# Side-chain choices for a nanobody against a bacterial histidine kinase

How can a binder suit a surface where acidic side chains, arginines and small nonpolar patches lie close together? This site on a bacterial histidine kinase poses that problem, since a side chain that complements one target residue may sit badly beside the next. The binder is a nanobody, with three loops (CDR1 to CDR3) on a supporting framework. All structures and outcomes here come from computation, not from experiment.

Target sequence: MKGRLLIVEDEPGIRNLLAQLFRAEGYETDVAVDGEEAIVYLQEAVYDLLLMDVNMPGRTGIEVLRHQDRIGRRVRTILMTALGEKEAMEEAKRLGVVAFFGKPFDIFELKKEVTVQISHDVSG

Starting nanobody: QLQLVESGGGLVQAGGSMRLSCAASRNIIDYSMGWHRQAPGKQRELVAKIIPWGILYADSVKGRFTISRDNTKNTVYLQMNSLKVEDTAVYYCAAEDRNPYDYYWGQGTQVTVSS

A model of the two together, with the target as the first chain:
């Protein structure tokens, strides 16, 4: 068991690609189609890493993170994002974001980053 | 190709109970089945979902709603107890396919809870 991921992505093609990719890598992977579904998953289970798009209809990725922070349940997060503003990136880091991947992103580099961030939780 | 048809909605008094059914057009054993709802002016939200490792419930319905499935009838149920006016919404059955990853939605059934 390599770890448990939640993938949050509203675009079906990207969602399917990421889900298949990380399941093939041996992660326990759940997928949420929007921010509202993501919050329910996050309430019901503990995830080692959240892989989340920022630009989603309705509740955005940042709004998911704000919700989790408000209830004291921050989760380590990789944002797949086009955040351009310094204040937005600083807020994201305070909310538990450990890496940012702009679109288009390199799938190989994303796999490497997920590996790094999951391994980071293991104390030496 | 998977078709989902909801039934059982209608008008109910606050504090009452109602059971929704969702008939699927084929075998549902390999799908993660769930219920979502959309209240007027709000985004659609997950209510309950059966997934391989358990059952998810939105915090607003825990202890009041129960999702179940009958694979022999290709049917999913939502038992709703202690209904509140805030539960008024169109309720949609949904099926999550995991290969290829996709979602299938029903047409919805209206639930109206009167005070």

Numbering runs sequentially along each chain, not by an antibody scheme. Each candidate makes one change to the running best, which at first is the starting nanobody.

1. Is the binder improved by changing Arg98 to Asn in CDR3? It appears so: predicted binding improves, and the change is carried forward. Arg98 forms a salt bridge with target Asp30 and a hydrogen bond to the backbone of target Thr29, but lies near the positive target Arg23. Asn98 keeps only a backbone hydrogen bond to Arg23, and binder Tyr103 loses its bond to target Glu37. Relief of charge repulsion may outweigh these losses.

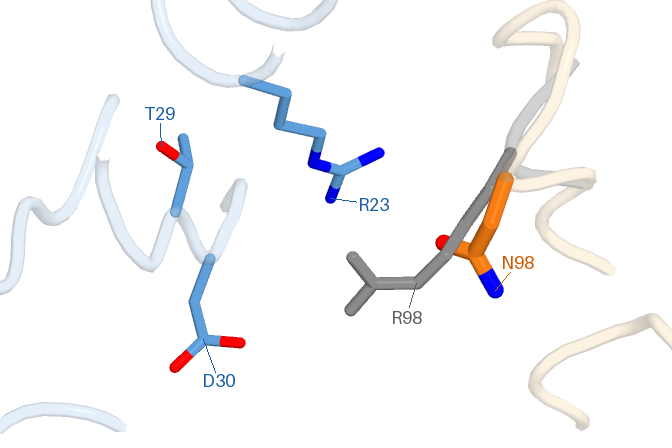
Arg98 to Asn, with the old side chain gray, the new one orange, and target Arg23, Thr29 and Asp30 blue. These views use one predicted model apiece and draw its polar contacts as dashes; the description keeps to bonds found in a majority of the models.

2. Is binding better after changing Tyr101 to Lys in CDR3, or not? It is not; it is predicted to be far worse. Tyr101 rests against target Arg15, Asn16, Ala19 and Val31, whereas the lysine candidate cannot be placed reliably on the target. A flexible, positive chain is probably a poor substitute for a ring beside Arg15.

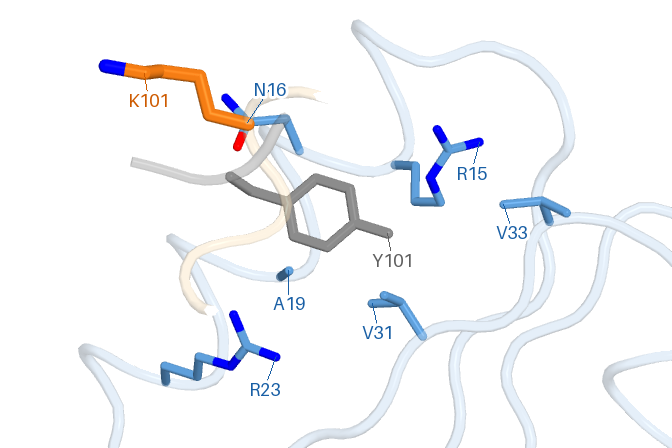
Tyr101 to Lys, shown with target Arg15, Asn16, Ala19 and Val31.

3. Does changing Glu96 to Asp in CDR3 hurt binding? Yes, predicted binding suffers greatly. Glu96 only grazes target Val31 and Tyr41, yet shortening it by one carbon, with the charge preserved, leaves no dependable model of the complex. Such slight contacts do not explain the loss.

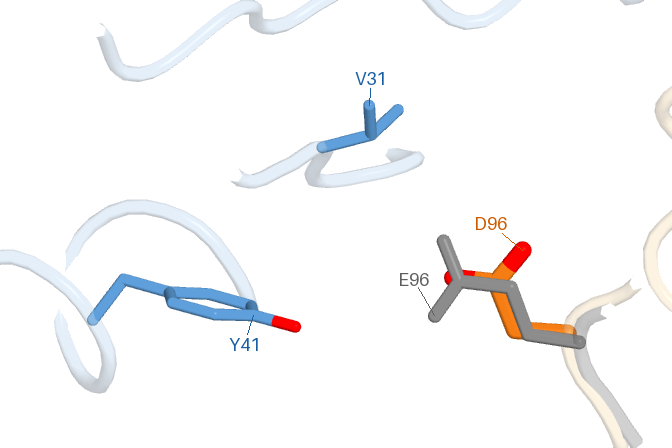
Glu96 to Asp, shown with target Val31 and Tyr41.

4. In brief, what is the expected effect of changing Trp53 to Asp in CDR2? It is expected to diminish binding sharply. Trp53 hydrogen-bonds to target Asp30 and lies against that residue, Tyr41, Glu44 and Ala45. With aspartate, no convincing bound arrangement emerges. Losing the broad indole ring and bringing a negative charge toward two target acids could both contribute.

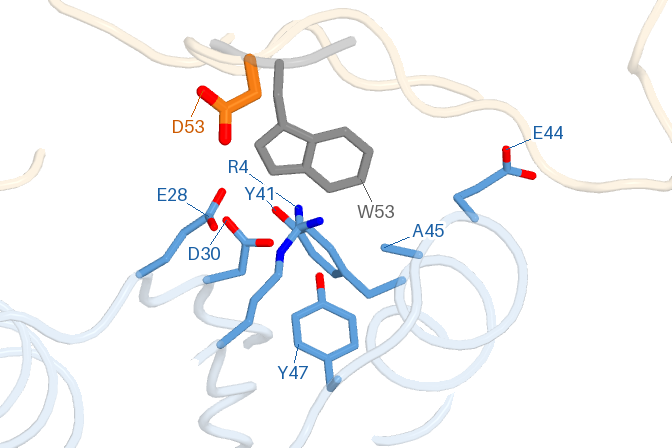
Trp53 to Asp, shown with target Asp30, Tyr41, Glu44 and Ala45.

5. With Pro100 changed to Asn in CDR3, how does the candidate compare with the running best? It is predicted to bind better and becomes the running best. Pro100 just brushes target Gln20, while Asn100 makes a backbone hydrogen bond to target Asn16. Binder Tyr101 gains contact with Gln20, and binder Tyr103 recovers its bond to target Glu37, so removing the rigid proline may let the loop settle. Elsewhere, binder Trp53 loses its packing against target Tyr41, and one acidic pairing replaces another: binder Glu45 leaves target Glu36 as binder Asp59 nears target Glu44.

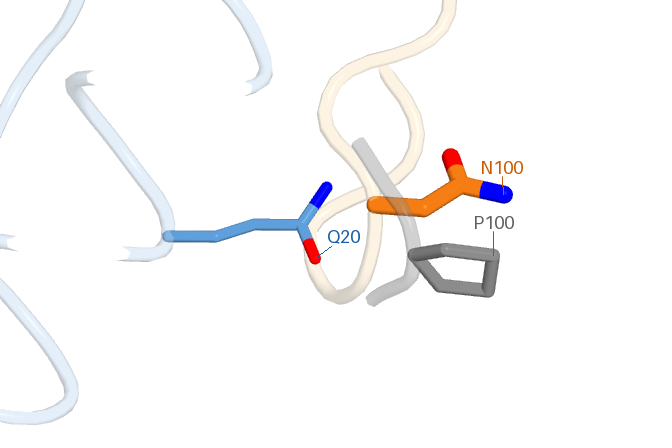
Pro100 to Asn, shown with target Gln20.

6. If Trp53 were changed to Gln, would the binder lose grip on the target? Yes, its modelled grip would loosen greatly. In the running best, Trp53 covers target Arg4, Asp30 and Ala45 and hydrogen-bonds to Asp30. Gln53 hardly reaches Asp30, and binder Tyr101 loses packing against target Gln20 and Arg23. Glutamine can also donate a hydrogen bond, but that ability alone seems insufficient.

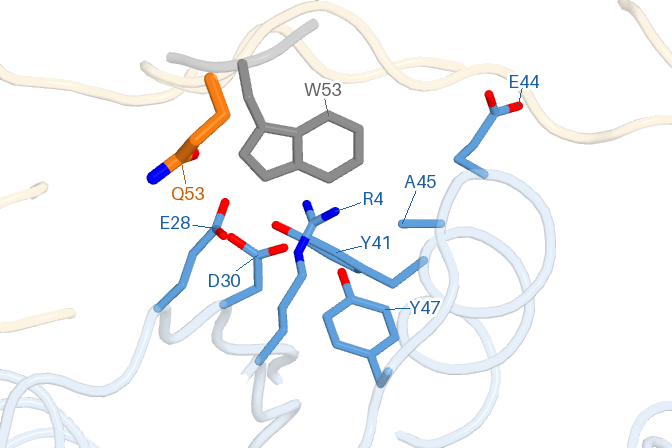
Trp53 to Gln, shown with target Arg4, Asp30 and Ala45.

7. Is the binder improved by changing Tyr101 to His? It appears so: computed binding is better, and the change is kept. His101 retains packing against target Ala19 and Val31 and a hydrogen bond to Arg23. It gives up packing against Asn16, Gln20 and Arg23 but gains packing and a backbone hydrogen bond with Arg15. The smaller ring may fit this spot better, although its neighbours shift too. Binder Asn98, Asn100 and Asp102 lose hydrogen bonds to the target, while binder Asn99 gains a backbone bond to target Gln20. Binder Ile51 now meets target Tyr41, and binder Glu96 approaches the like-charged target Glu37.

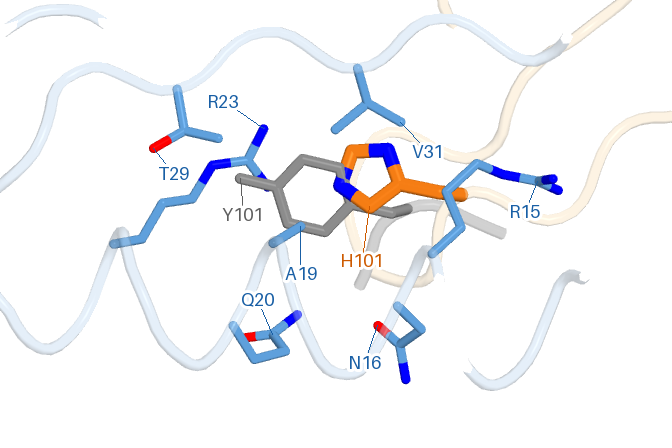
Tyr101 to His, shown with target Arg15, Ala19, Arg23 and Val31.

8. Is binding better after changing Asp102 to Pro in CDR3, or not? No, the prediction is much worse. Asp102 makes only glancing contact with target Pro12 and Arg15, but the proline candidate finds no trustworthy position on the target. Proline restricts the backbone and removes its amide hydrogen, which may distort the loop between binder His101 and Tyr103.

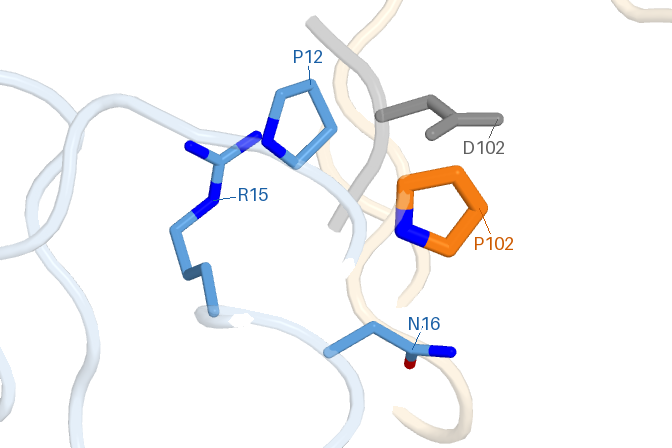
Asp102 to Pro, shown with target Pro12, Arg15 and Asn16.

9. Does changing Trp53 to Leu hurt binding? Yes, it is predicted to hurt badly. Close packing and the hydrogen bond to target Asp30 give way to faint contacts with target Arg4, Asp30, Tyr41, Ala45 and Tyr47. Binder Gln43 also slips off target Glu36. Nonpolar character alone apparently cannot replace the flat indole and its NH group.

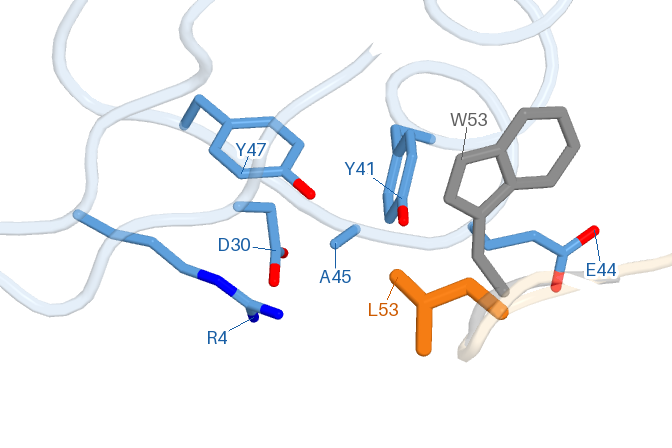
Trp53 to Leu, with the old binder laid onto the new pose beside target Arg4, Asp30, Tyr41 and Ala45.

10. What effect on binding is expected from changing Ile51 to Tyr in CDR2? Binding is expected to fall steeply. Ile51 sits against target Tyr41, but the candidate docks differently, with Tyr51 hydrogen-bonding to target His67. The larger ring may not fit the original arrangement, and a new hydrogen bond need not mean a better interface.

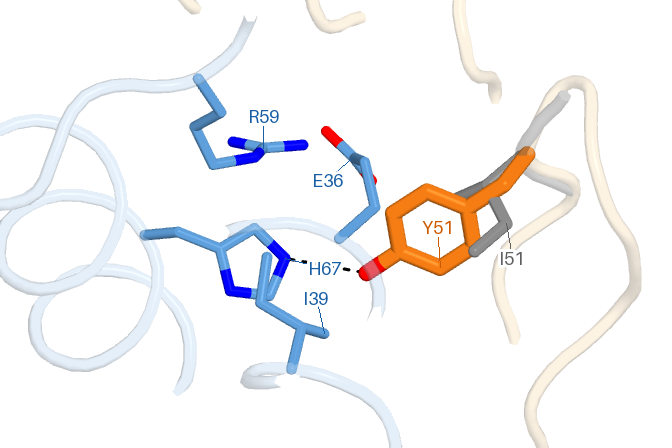
Ile51 to Tyr, with the old binder laid onto the new pose beside target Glu36, Ile39, Arg59 and His67.

11. With Leu56 changed to Arg in CDR2, how does the candidate compare with the running best? It is predicted to bind far worse. Leu56 leans on target Tyr41 and Glu44. Arginine could in principle pair with that glutamate, yet the candidate's placement becomes uncertain. This spot probably calls for compact nonpolar packing more than for an opposite charge.

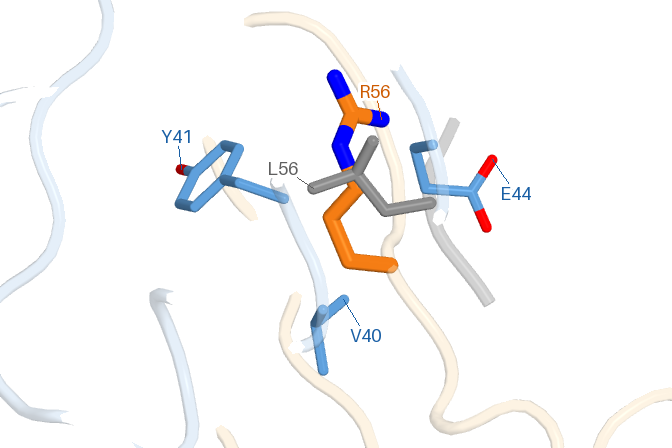
Leu56 to Arg, shown with target Val40, Tyr41 and Glu44.

12. If Leu56 were changed to Met, would the binder lose grip? Yes, its predicted grip would loosen. Met56 keeps contact with target Tyr41 and Glu44 and adds Val40, while binder Trp53 trades packing against target Arg4 for Tyr41. Staying nonpolar seems less costly than adding a charge, but flexible methionine may fit less well than branched leucine.

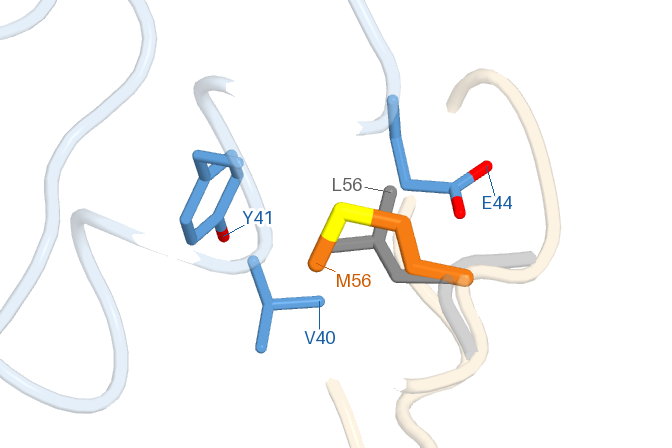
Leu56 to Met, shown with target Val40, Tyr41 and Glu44.

13. Is the binder improved by changing Trp53 to Ala? It appears not; computed binding worsens greatly. Alanine loses the contacts with target Asp30 and Ala45 and scarcely reaches Arg4, presumably leaving this patch uncovered. Near target Glu36, binder Gln43 loses its packing and the like-charged binder Glu45 moves closer.

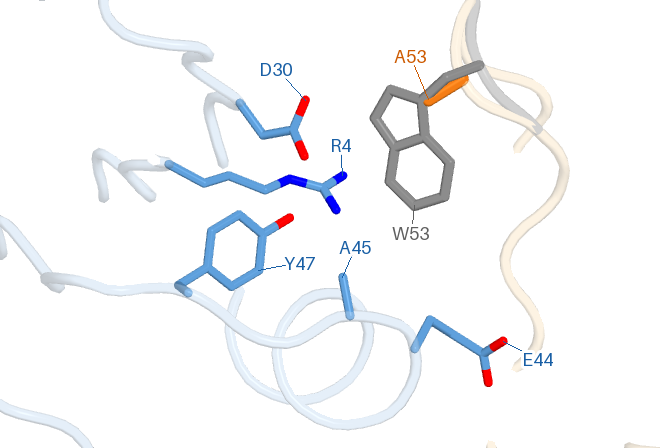
Trp53 to Ala, shown with target Arg4, Asp30 and Ala45.

14. Is binding better after changing Lys49 to Glu in CDR2, or not? It is not; modelled binding is far weaker. Lys49 lies along target Glu37, forms a salt bridge with it and hydrogen-bonds to target Tyr41. The glutamate candidate has no well-defined binding mode, plausibly because reversing the charge turns attraction to Glu37 into repulsion.

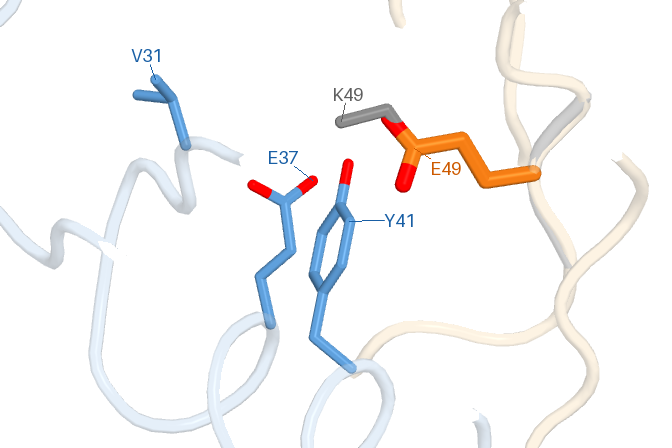
Lys49 to Glu, with the candidate laid onto the earlier pose beside target Val31, Glu37 and Tyr41.

15. Does changing Trp53 to Ser hurt binding? Yes, predicted binding declines. Serine makes no lasting contact with the target, and is probably too short to span target Arg4, Asp30 and Ala45 as tryptophan does. The contacts do not explain why the penalty is milder than with alanine.

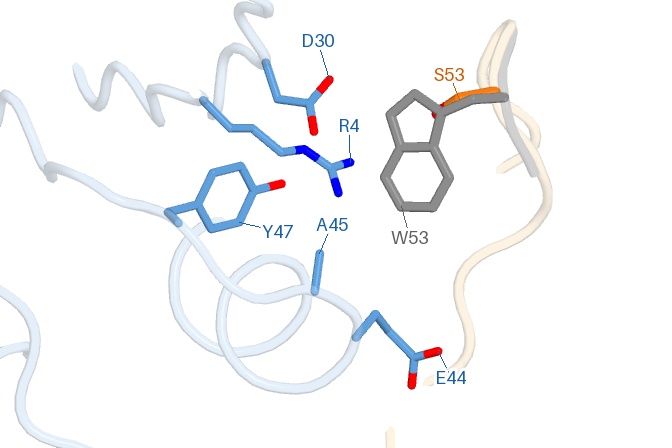
Trp53 to Ser, shown with target Arg4, Asp30 and Ala45.

16. What should changing Tyr103 to Ala in CDR3 do to binding? It is expected to weaken it severely. Tyr103 sets its ring against target Val33 and hydrogen-bonds to target Glu37. Alanine has neither ring nor hydroxyl, and no reliable complex results. Both features go at once, so their separate worth is unknown.

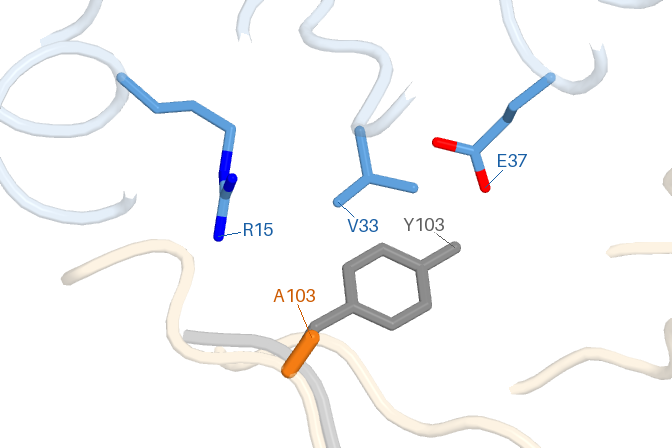
Tyr103 to Ala, with the candidate laid onto the earlier pose beside target Arg15, Val33 and Glu37.

17. If Trp53 were changed to Gln now that the binder carries His101, would it lose grip? Yes, its computed grip would again loosen greatly. Gln53 merely skims target Glu28 and Asp30, without tryptophan's packing or hydrogen bond. The altered CDR3 does not appear to compensate for the missing ring.

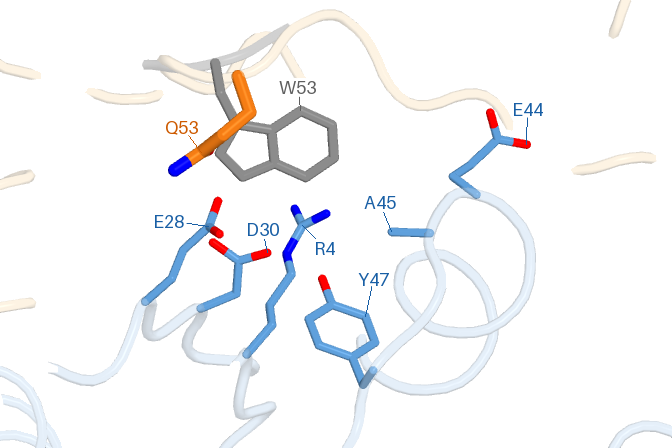
Trp53 to Gln, shown with target Arg4, Glu28, Asp30 and Ala45.

The best design overall is candidate 7, which combines Arg98 to Asn, Pro100 to Asn and Tyr101 to His. It is predicted to bind far better than the starting nanobody, and its interface is modelled with confidence.

Final nanobody: QLQLVESGGGLVQAGGSMRLSCAASRNIIDYSMGWHRQAPGKQRELVAKIIPWGILYADSVKGRFTISRDNTKNTVYLQMNSLKVEDTAVYYCAAEDNNNHDYYWGQGTQVTVSS

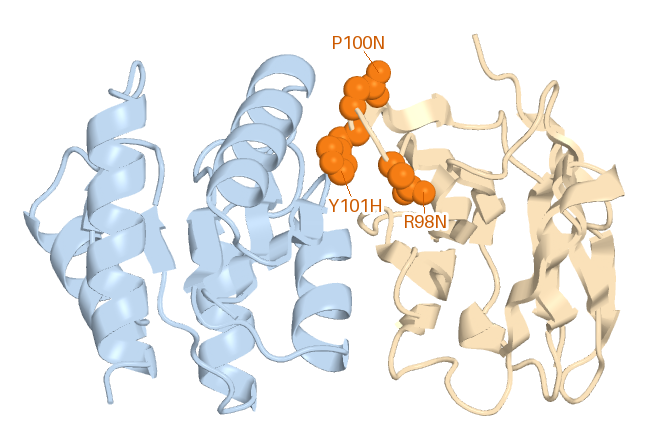
The whole final complex, with the target pale blue, the binder pale orange and the side chains that differ from the start as orange spheres.

What does this target want from a binder? In CDR2, the predictions favor a positive Lys49 against target Glu37, branched nonpolar Ile51 and Leu56 around target Tyr41, and Trp53, whose broad ring covers target Arg4 and Ala45 while bonding to Asp30. In CDR3, they favor neutral asparagine over arginine at 98, asparagine over proline at 100, a compact histidine ring at 101, and Tyr103 linking target Val33 and Glu37. The framework adds modelled contacts that no candidate tests directly, including binder Leu46 against target Glu37 and Val40 and a salt bridge from binder Lys62 to target Glu44.

The predictions disfavor an acid at binder position 49, tyrosine at 51, smaller side chains at 53, alanine at 103, and long positive chains at 56 or 101. Even methionine falls short at 56. They also favor keeping Glu96 over aspartate and Asp102 over proline, a reminder that a residue with little target contact is not necessarily free to change.